Design review of a minibinder against a HypC/HybG/HupF family chaperone

The target was a HypC/HybG/HupF family hydrogenase formation chaperone from Gammaproteobacteria.

Target sequence: MCFATPEQVVALGPGFAMIERGGERLPILLHLLDEPVGLGDWLAVQAQRYAVAKLSDGEAQELLDLYQQIDRHLLYQDGVVE

Starting binder sequence: SSSEEEKRLKKIAEILIMALDSMAEKNGNPEAVRKFIEIAIDKLRKKYKDHKELVEEVVKQFKELI

All structures and outcomes described here were predicted by computation, and none was verified by measurement.

1. Changing Met23 to Phe, in the binder's first helix, was computed to be neutral. The methionine had rested against target Met1 and Phe3, whereas the ring reached only Phe3. Binder Lys26 also lost contact with target Phe3, and binder Ala32 with target Leu74. The bulkier side chain found no new partner in this setting, and the starting design remained the incumbent.

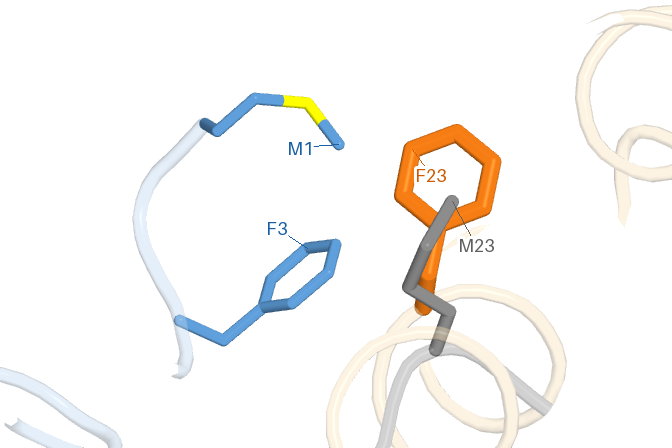
Met23 to Phe beside target Met1 and Phe3, with the old side chain gray, the new one orange and target residues blue. The close-ups each come from a single predicted structure, whose polar contacts are dashed; the discussion ignores those that don't recur across predictions.

2. A variant combining Glu31 to Ile and Ile39 to Ala, in the binder's second helix, scored below the incumbent and was dropped. Position 31 had no stable target contact with either side chain. Ile39 had spanned Leu66, Gln69, Ile70 and His73 on the target helix, but alanine reached only Ile70, and binder Ser22 and Lys26 came away from target Phe3. Lost nonpolar coverage at position 39 was the likelier cause, although neither substitution was tried alone.

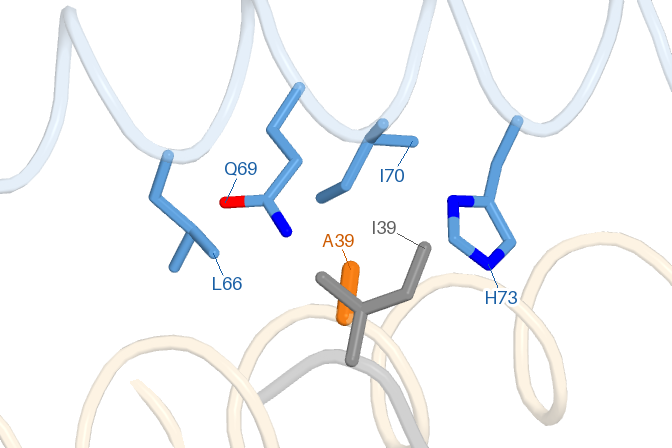
Ile39 to Ala, with target Leu66, Gln69, Ile70 and His73.

3. Ala19 to Glu together with Ile39 to Leu was computed to be strongly unfavorable, and neither was kept. Binder Ala19 had touched target Phe3, and Ile39 had lain along the target helix. The variant could not be placed reliably on the target, so its contacts were unknown. Forcing a larger, charged group against an aromatic surface was a plausible cause, but leucine's different branching may also have mattered.

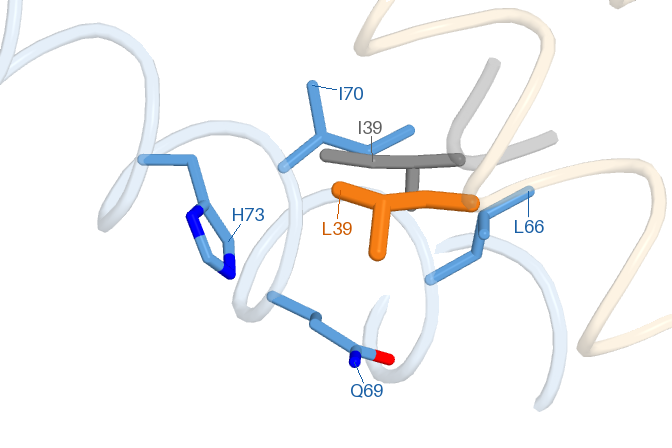
Ile39 to Leu, with target Leu66, Gln69, Ile70 and His73.

4. With Phe36 to Val and Lys47 to Arg, the binder scored about level with the incumbent, which stayed in place. Val36 retained target Met1 and Ile70 but gave up Tyr67, and binder Ala32 lost target Leu74. Arg47 formed a salt bridge with target Glu62, where lysine had simply made contact. Either both changes mattered little, or the charge pair offset the smaller hydrophobic surface.

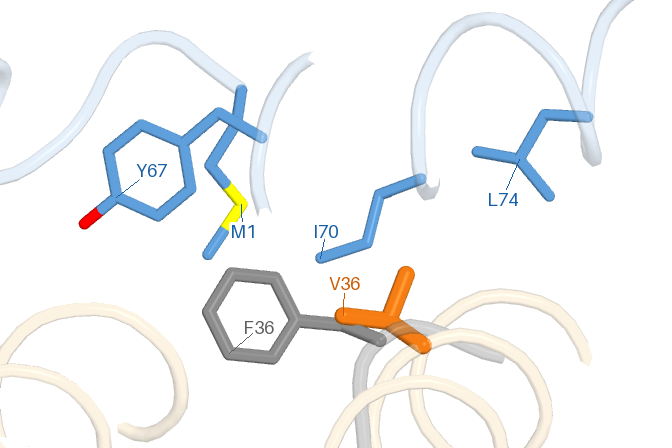
Phe36 to Val, shown with target Met1, Tyr67, Ile70 and Leu74.

5. Arg8 to Ser, early in the binder's first helix, scored above the incumbent and was carried forward. Arginine had lain against target Gly58, hydrogen bonded to its backbone and formed a salt bridge with target Glu62. Serine instead touched and hydrogen bonded to target Glu59. Elsewhere, binder Ile15 gained target Ala44, while binder Ala32 lost target Leu74. The short polar side chain may have let the helix settle better against the target's strands, outweighing the lost salt bridge.

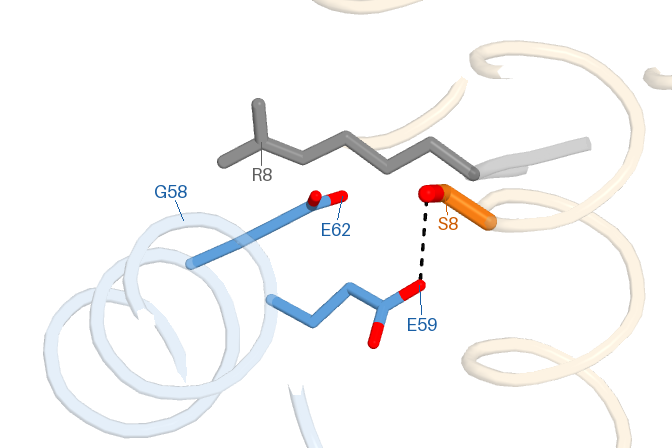
Arg8 to Ser, with target Gly58, Glu59 and Glu62.

6. Pairing Met23 to Phe with Lys43 to His was computed to be favorable, and this variant became the incumbent. Met23 by now only grazed target Leu74, and phenylalanine made firmer contact there. His43 kept lysine's contact with target Leu66 but exchanged a hydrogen bond to target Gln69 for one to Glu62. Binder Lys11 gained target Ala53, and target Tyr67 met binder Ala19 in place of Phe36. The neutral result for Phe23 in variant 1 hinted that histidine contributed, but the ring's surroundings had changed, so the credit could not be assigned.

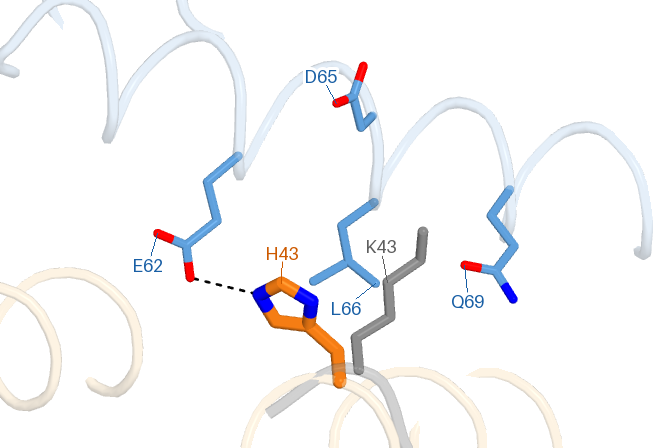
Lys43 to His among target Glu62, Asp65, Leu66 and Gln69.

7. The substitutions Ile15 to Lys and Lys47 to Glu scored far below the incumbent and were discarded. Binder Ile15 had occupied a nonpolar patch formed by target Ala44 and Leu63, and Lys47 had lain against target Glu62. No dependable arrangement of the new complex emerged. On chemical grounds either change could have hurt, the first by burying a charge and the second by bringing like charges together.

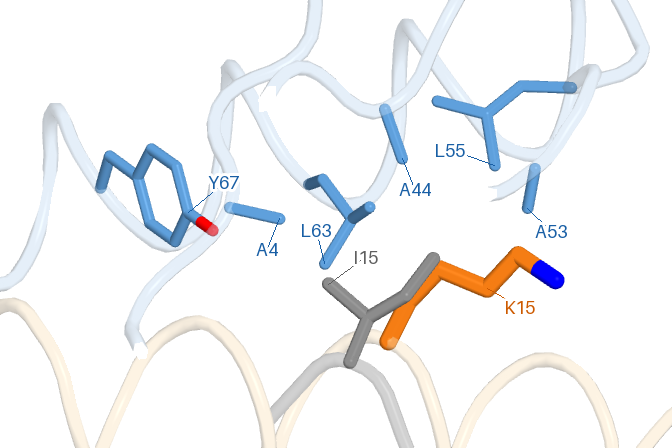
Ile15 to Lys, with target Ala4, Ala44, Ala53, Leu55, Leu63 and Tyr67.

8. Met18 to Ile and Ala19 to Ser, neighbors in the binder's first helix, together scored above the incumbent, and both were adopted. Ile18 kept methionine's contact with target Val52 and added Gln46. Where alanine had touched only target Tyr67, Ser19 also met Phe3 and hydrogen bonded to Tyr67 and the backbone of target Ala4. Binder Ser22 gained a hydrogen bond to the backbone of target Cys2, binder Phe23 reached that same cysteine, and binder Ile15 added target Ala53. A small hydroxyl appeared well suited to the polar groups in this largely nonpolar site, although its effect was not separated from that of Ile18.

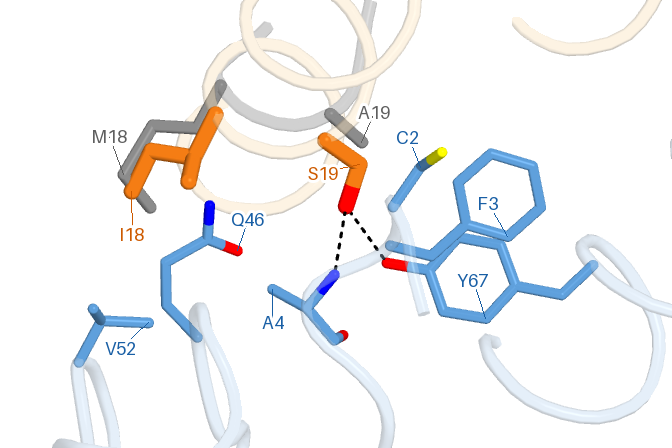
Ala19 to Ser and Met18 to Ile, with target Cys2, Phe3, Ala4, Gln46, Val52 and Tyr67.

9. Asn27 to Asp, in a binder loop, and Lys47 to Met made no appreciable computed difference and were not retained. Aspartate touched target Cys2, whereas asparagine had had no regular partner. Methionine lay against target Glu62 as lysine had, suggesting that a positive charge at position 47 was dispensable.

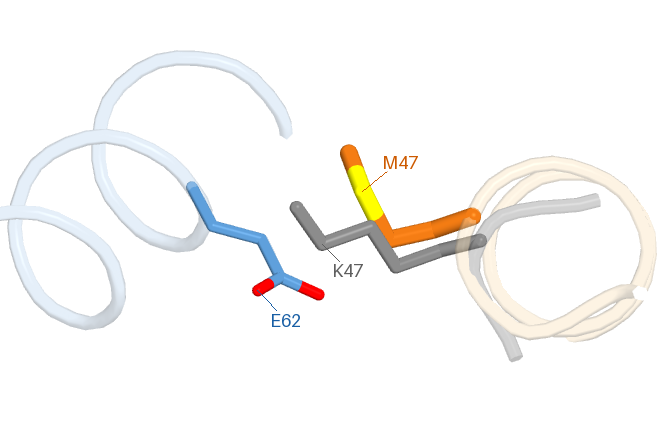
Lys47 to Met beside target Glu62.

10. Shortening Ile15 to Val left the binder scoring on a par with the incumbent, so isoleucine stayed. Valine held target Ala44 and Leu63 but no longer reached Ala53, while binder Lys11 picked up target Leu55. The patch seemed to accept a slightly smaller side chain that was still branched and nonpolar.

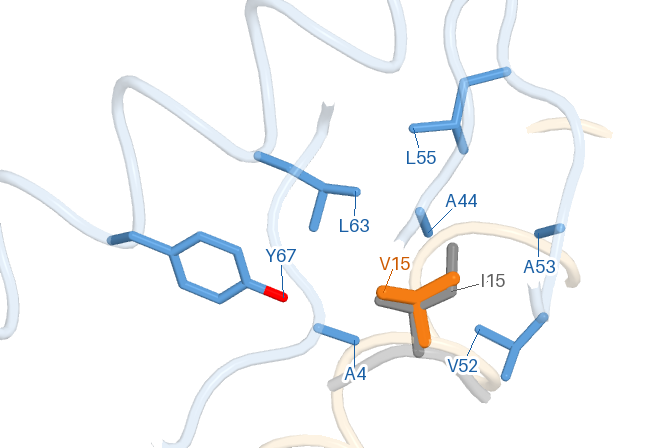
Ile15 to Val among target Ala4, Ala44, Val52, Ala53, Leu55, Leu63 and Tyr67.

11. Lys35 to Arg, in the binder's second helix, was computed to be neutral and was not adopted. Both side chains leaned against target His73. Exchanging one long, positive residue for another added no interaction, consistent with the unchanged outcome.

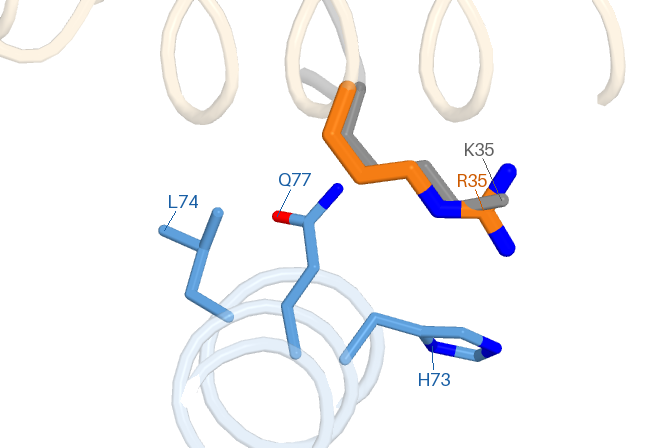
Lys35 to Arg, with target His73, Leu74 and Gln77.

12. A variant carrying Ala32 to Gly and Lys35 to Leu scored about the same as the incumbent and did not replace it. Alanine had only brushed target Leu74 and Gln77, and glycine brushed Leu74 alone. Leu35 extended lysine's contact with target His73 to Leu74 and Gln77. The contacts did not explain why this brought no gain, though glycine's low helix propensity might have canceled a small benefit.

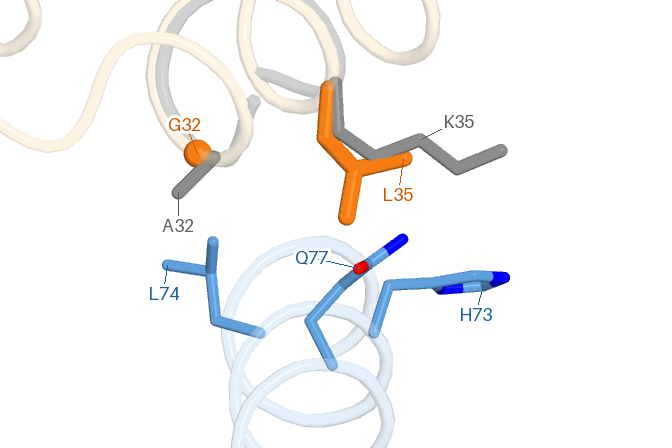
Lys35 to Leu and Ala32 to Gly near target His73, Leu74 and Gln77.

13. For Lys11 to Arg with Ile39 to Met, the computed outcome was essentially unchanged, and the incumbent stood. Arg11 preserved the contact with target Ala53 and the salt bridge to Glu59, and it added target Leu55 while losing the hydrogen bond to the backbone of target Lys54. Met39 covered target Gln69, Ile70 and His73 just as isoleucine had. Each replacement apparently preserved the main role of its position.

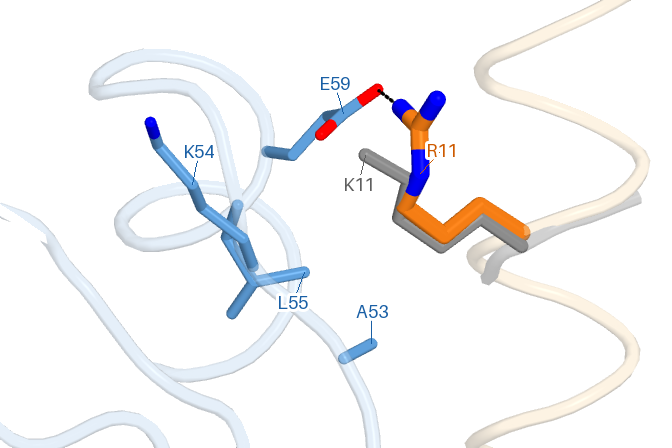
Lys11 to Arg, with target Ala53, Lys54, Leu55 and Glu59.

14. Phe36 to Leu scored level with the incumbent, and the binder kept its phenylalanine. The ring had touched target Phe3 and Ile70, whereas leucine touched Ile70 and Leu74. Binder Ser19 lost its packing against target Tyr67, and binder Ile39 lost target Gln69 and Ile70. These losses carried no evident cost, and as in variant 4, an aliphatic side chain seemed able to stand in for the ring.

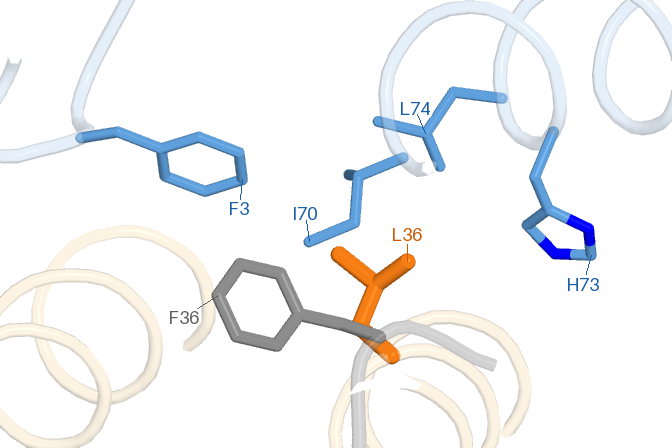
Phe36 to Leu, with target Phe3, Ile70, His73 and Leu74.

15. Combining Leu16 to Tyr with Lys47 to Arg was computed to be highly unfavorable, and the variant was set aside. Binder Leu16 had nestled among target Leu63, Leu66 and Tyr67. Tyrosine kept Tyr67 and reached target Ile70 but left both leucines. Arg47 made the same salt bridge to target Glu62 as in the neutral variant 4, so suspicion fell on Tyr16, whose long ring and polar tip probably fitted this hydrophobic site poorly.

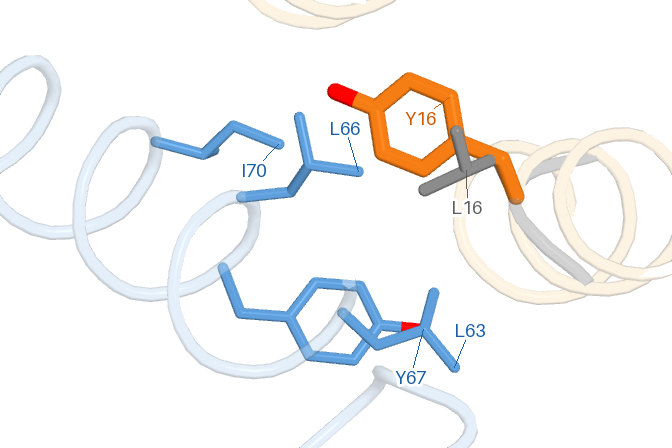
Leu16 to Tyr, with target Leu63, Leu66, Tyr67 and Ile70.

16. With Lys11 to Arg and Phe36 to Lys, the binder scored far below the incumbent, and neither substitution was kept. Arg11 repeated its contacts from the neutral variant 13. Lys36 exchanged target Phe3 for Leu74 and kept Ile70, while binder Ile18 lost target Val52 and binder Ser19 lost both its packing and its hydrogen bond with target Tyr67. Leucine at position 36 had reached the same partners as lysine without penalty, so a charge among nonpolar residues was the likely problem.

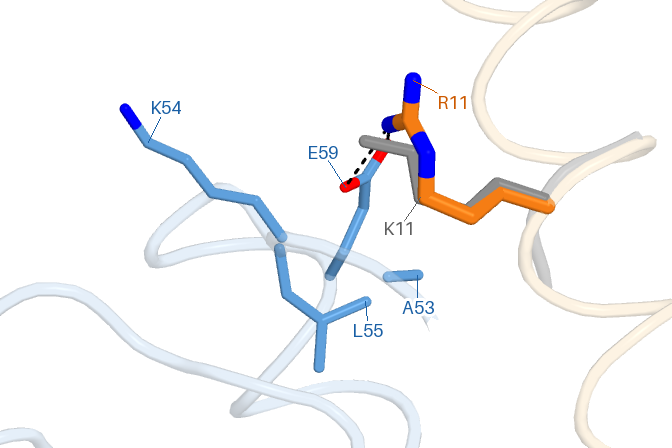
Lys11 to Arg beside target Ala53, Lys54, Leu55 and Glu59.

17. Glu31 to Asp plus Ile39 to Val was computed to be neither favorable nor unfavorable, leaving the incumbent in place. Either acid at position 31 only skimmed target Gln77. Val39 maintained the contacts with target Gln69, Ile70 and His73, and binder Lys11 gained target Leu55. Valine seemed large enough to cover a surface that alanine had mostly vacated in variant 2.

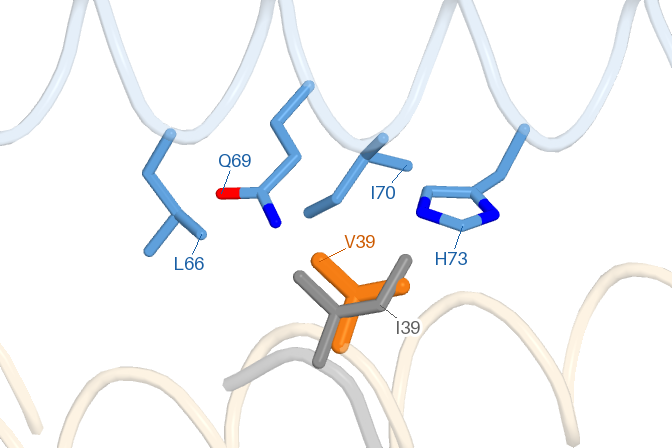
Ile39 to Val, with target Leu66, Gln69, Ile70 and His73.

18. The pair Glu31 to Ser and His43 to Phe scored below the incumbent and was not carried forward. Position 31 stayed in marginal contact with target Gln77. Phe43 still lay against target Glu62 and Leu66 but could not supply histidine's hydrogen bond to Glu62. Binder Ser8 and Lys11 also lost packing against target Glu59, as did binder Ile12 against Glu62. The missing hydrogen bond was the more plausible cause, though it was not isolated.

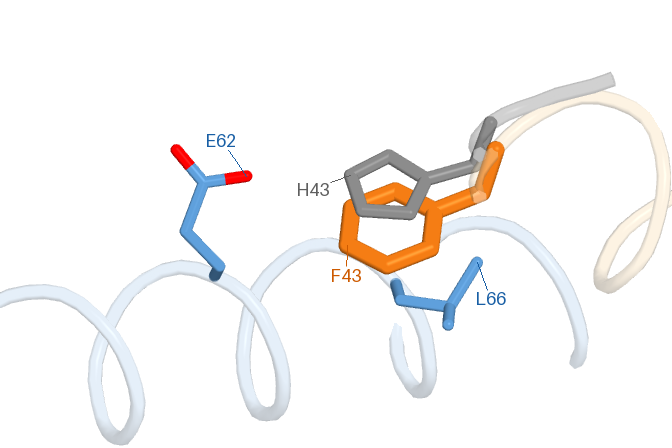
His43 to Phe, with target Glu62 and Leu66.

The best design overall was variant 8, which carried Arg8 to Ser, Met18 to Ile, Ala19 to Ser, Met23 to Phe and Lys43 to His. It scored far above the starting design, and its interface was predicted with confidence.

Final binder sequence: SSSEEEKSLKKIAEILIISLDSFAEKNGNPEAVRKFIEIAIDHLRKKYKDHKELVEEVVKQFKELI

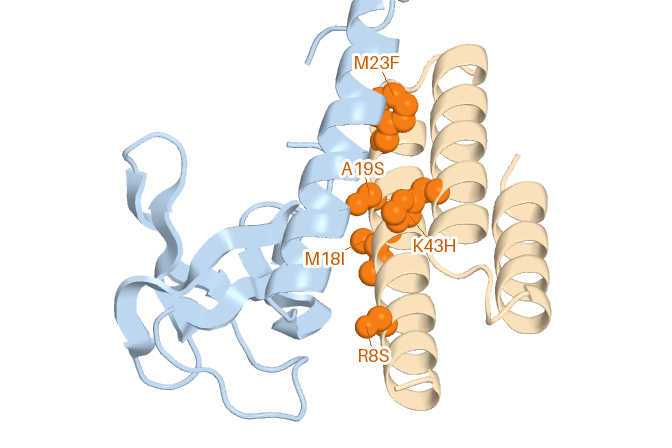
The whole final complex, with the target pale blue, the binder pale orange and side chains that differ from the start as orange spheres.

The predictions favored a hydrophobic center on the binder, with Ile15 against target Ala44, Ala53 and Leu63, Leu16 against target Leu63, Leu66 and Tyr67, and Ile12 alongside on target Leu63. Binder Phe36 and Ile39 continued this surface over target Ile70, while binder Ile18 covered target Gln46 and Val52, and binder Phe23 met target Cys2, Phe3 and Leu74. Several nonpolar alternatives were tolerated without gain: valine at 15, leucine or valine at 36, and methionine or valine at 39.

Around that center, the favored designs placed polar side chains next to specific partners. Binder Ser8 and Lys11 engaged target Glu59, binder His43 and Tyr48 hydrogen bonded to target Glu62, and binder Ser19 and Ser22 met the target's N-terminal backbone, with Ser19 also bonding to target Tyr67. Extra contacts at binder positions 27 and 35, or a salt bridge from 47, brought no evident benefit. The changes to avoid, all inferred from paired substitutions, were a charge at binder position 15, 19 or 36, tyrosine at 16, alanine at 39, and a ring unable to hydrogen bond at 43. Leucine at 39 and glutamate at 47 remained in doubt, since each appeared only alongside one of those charges.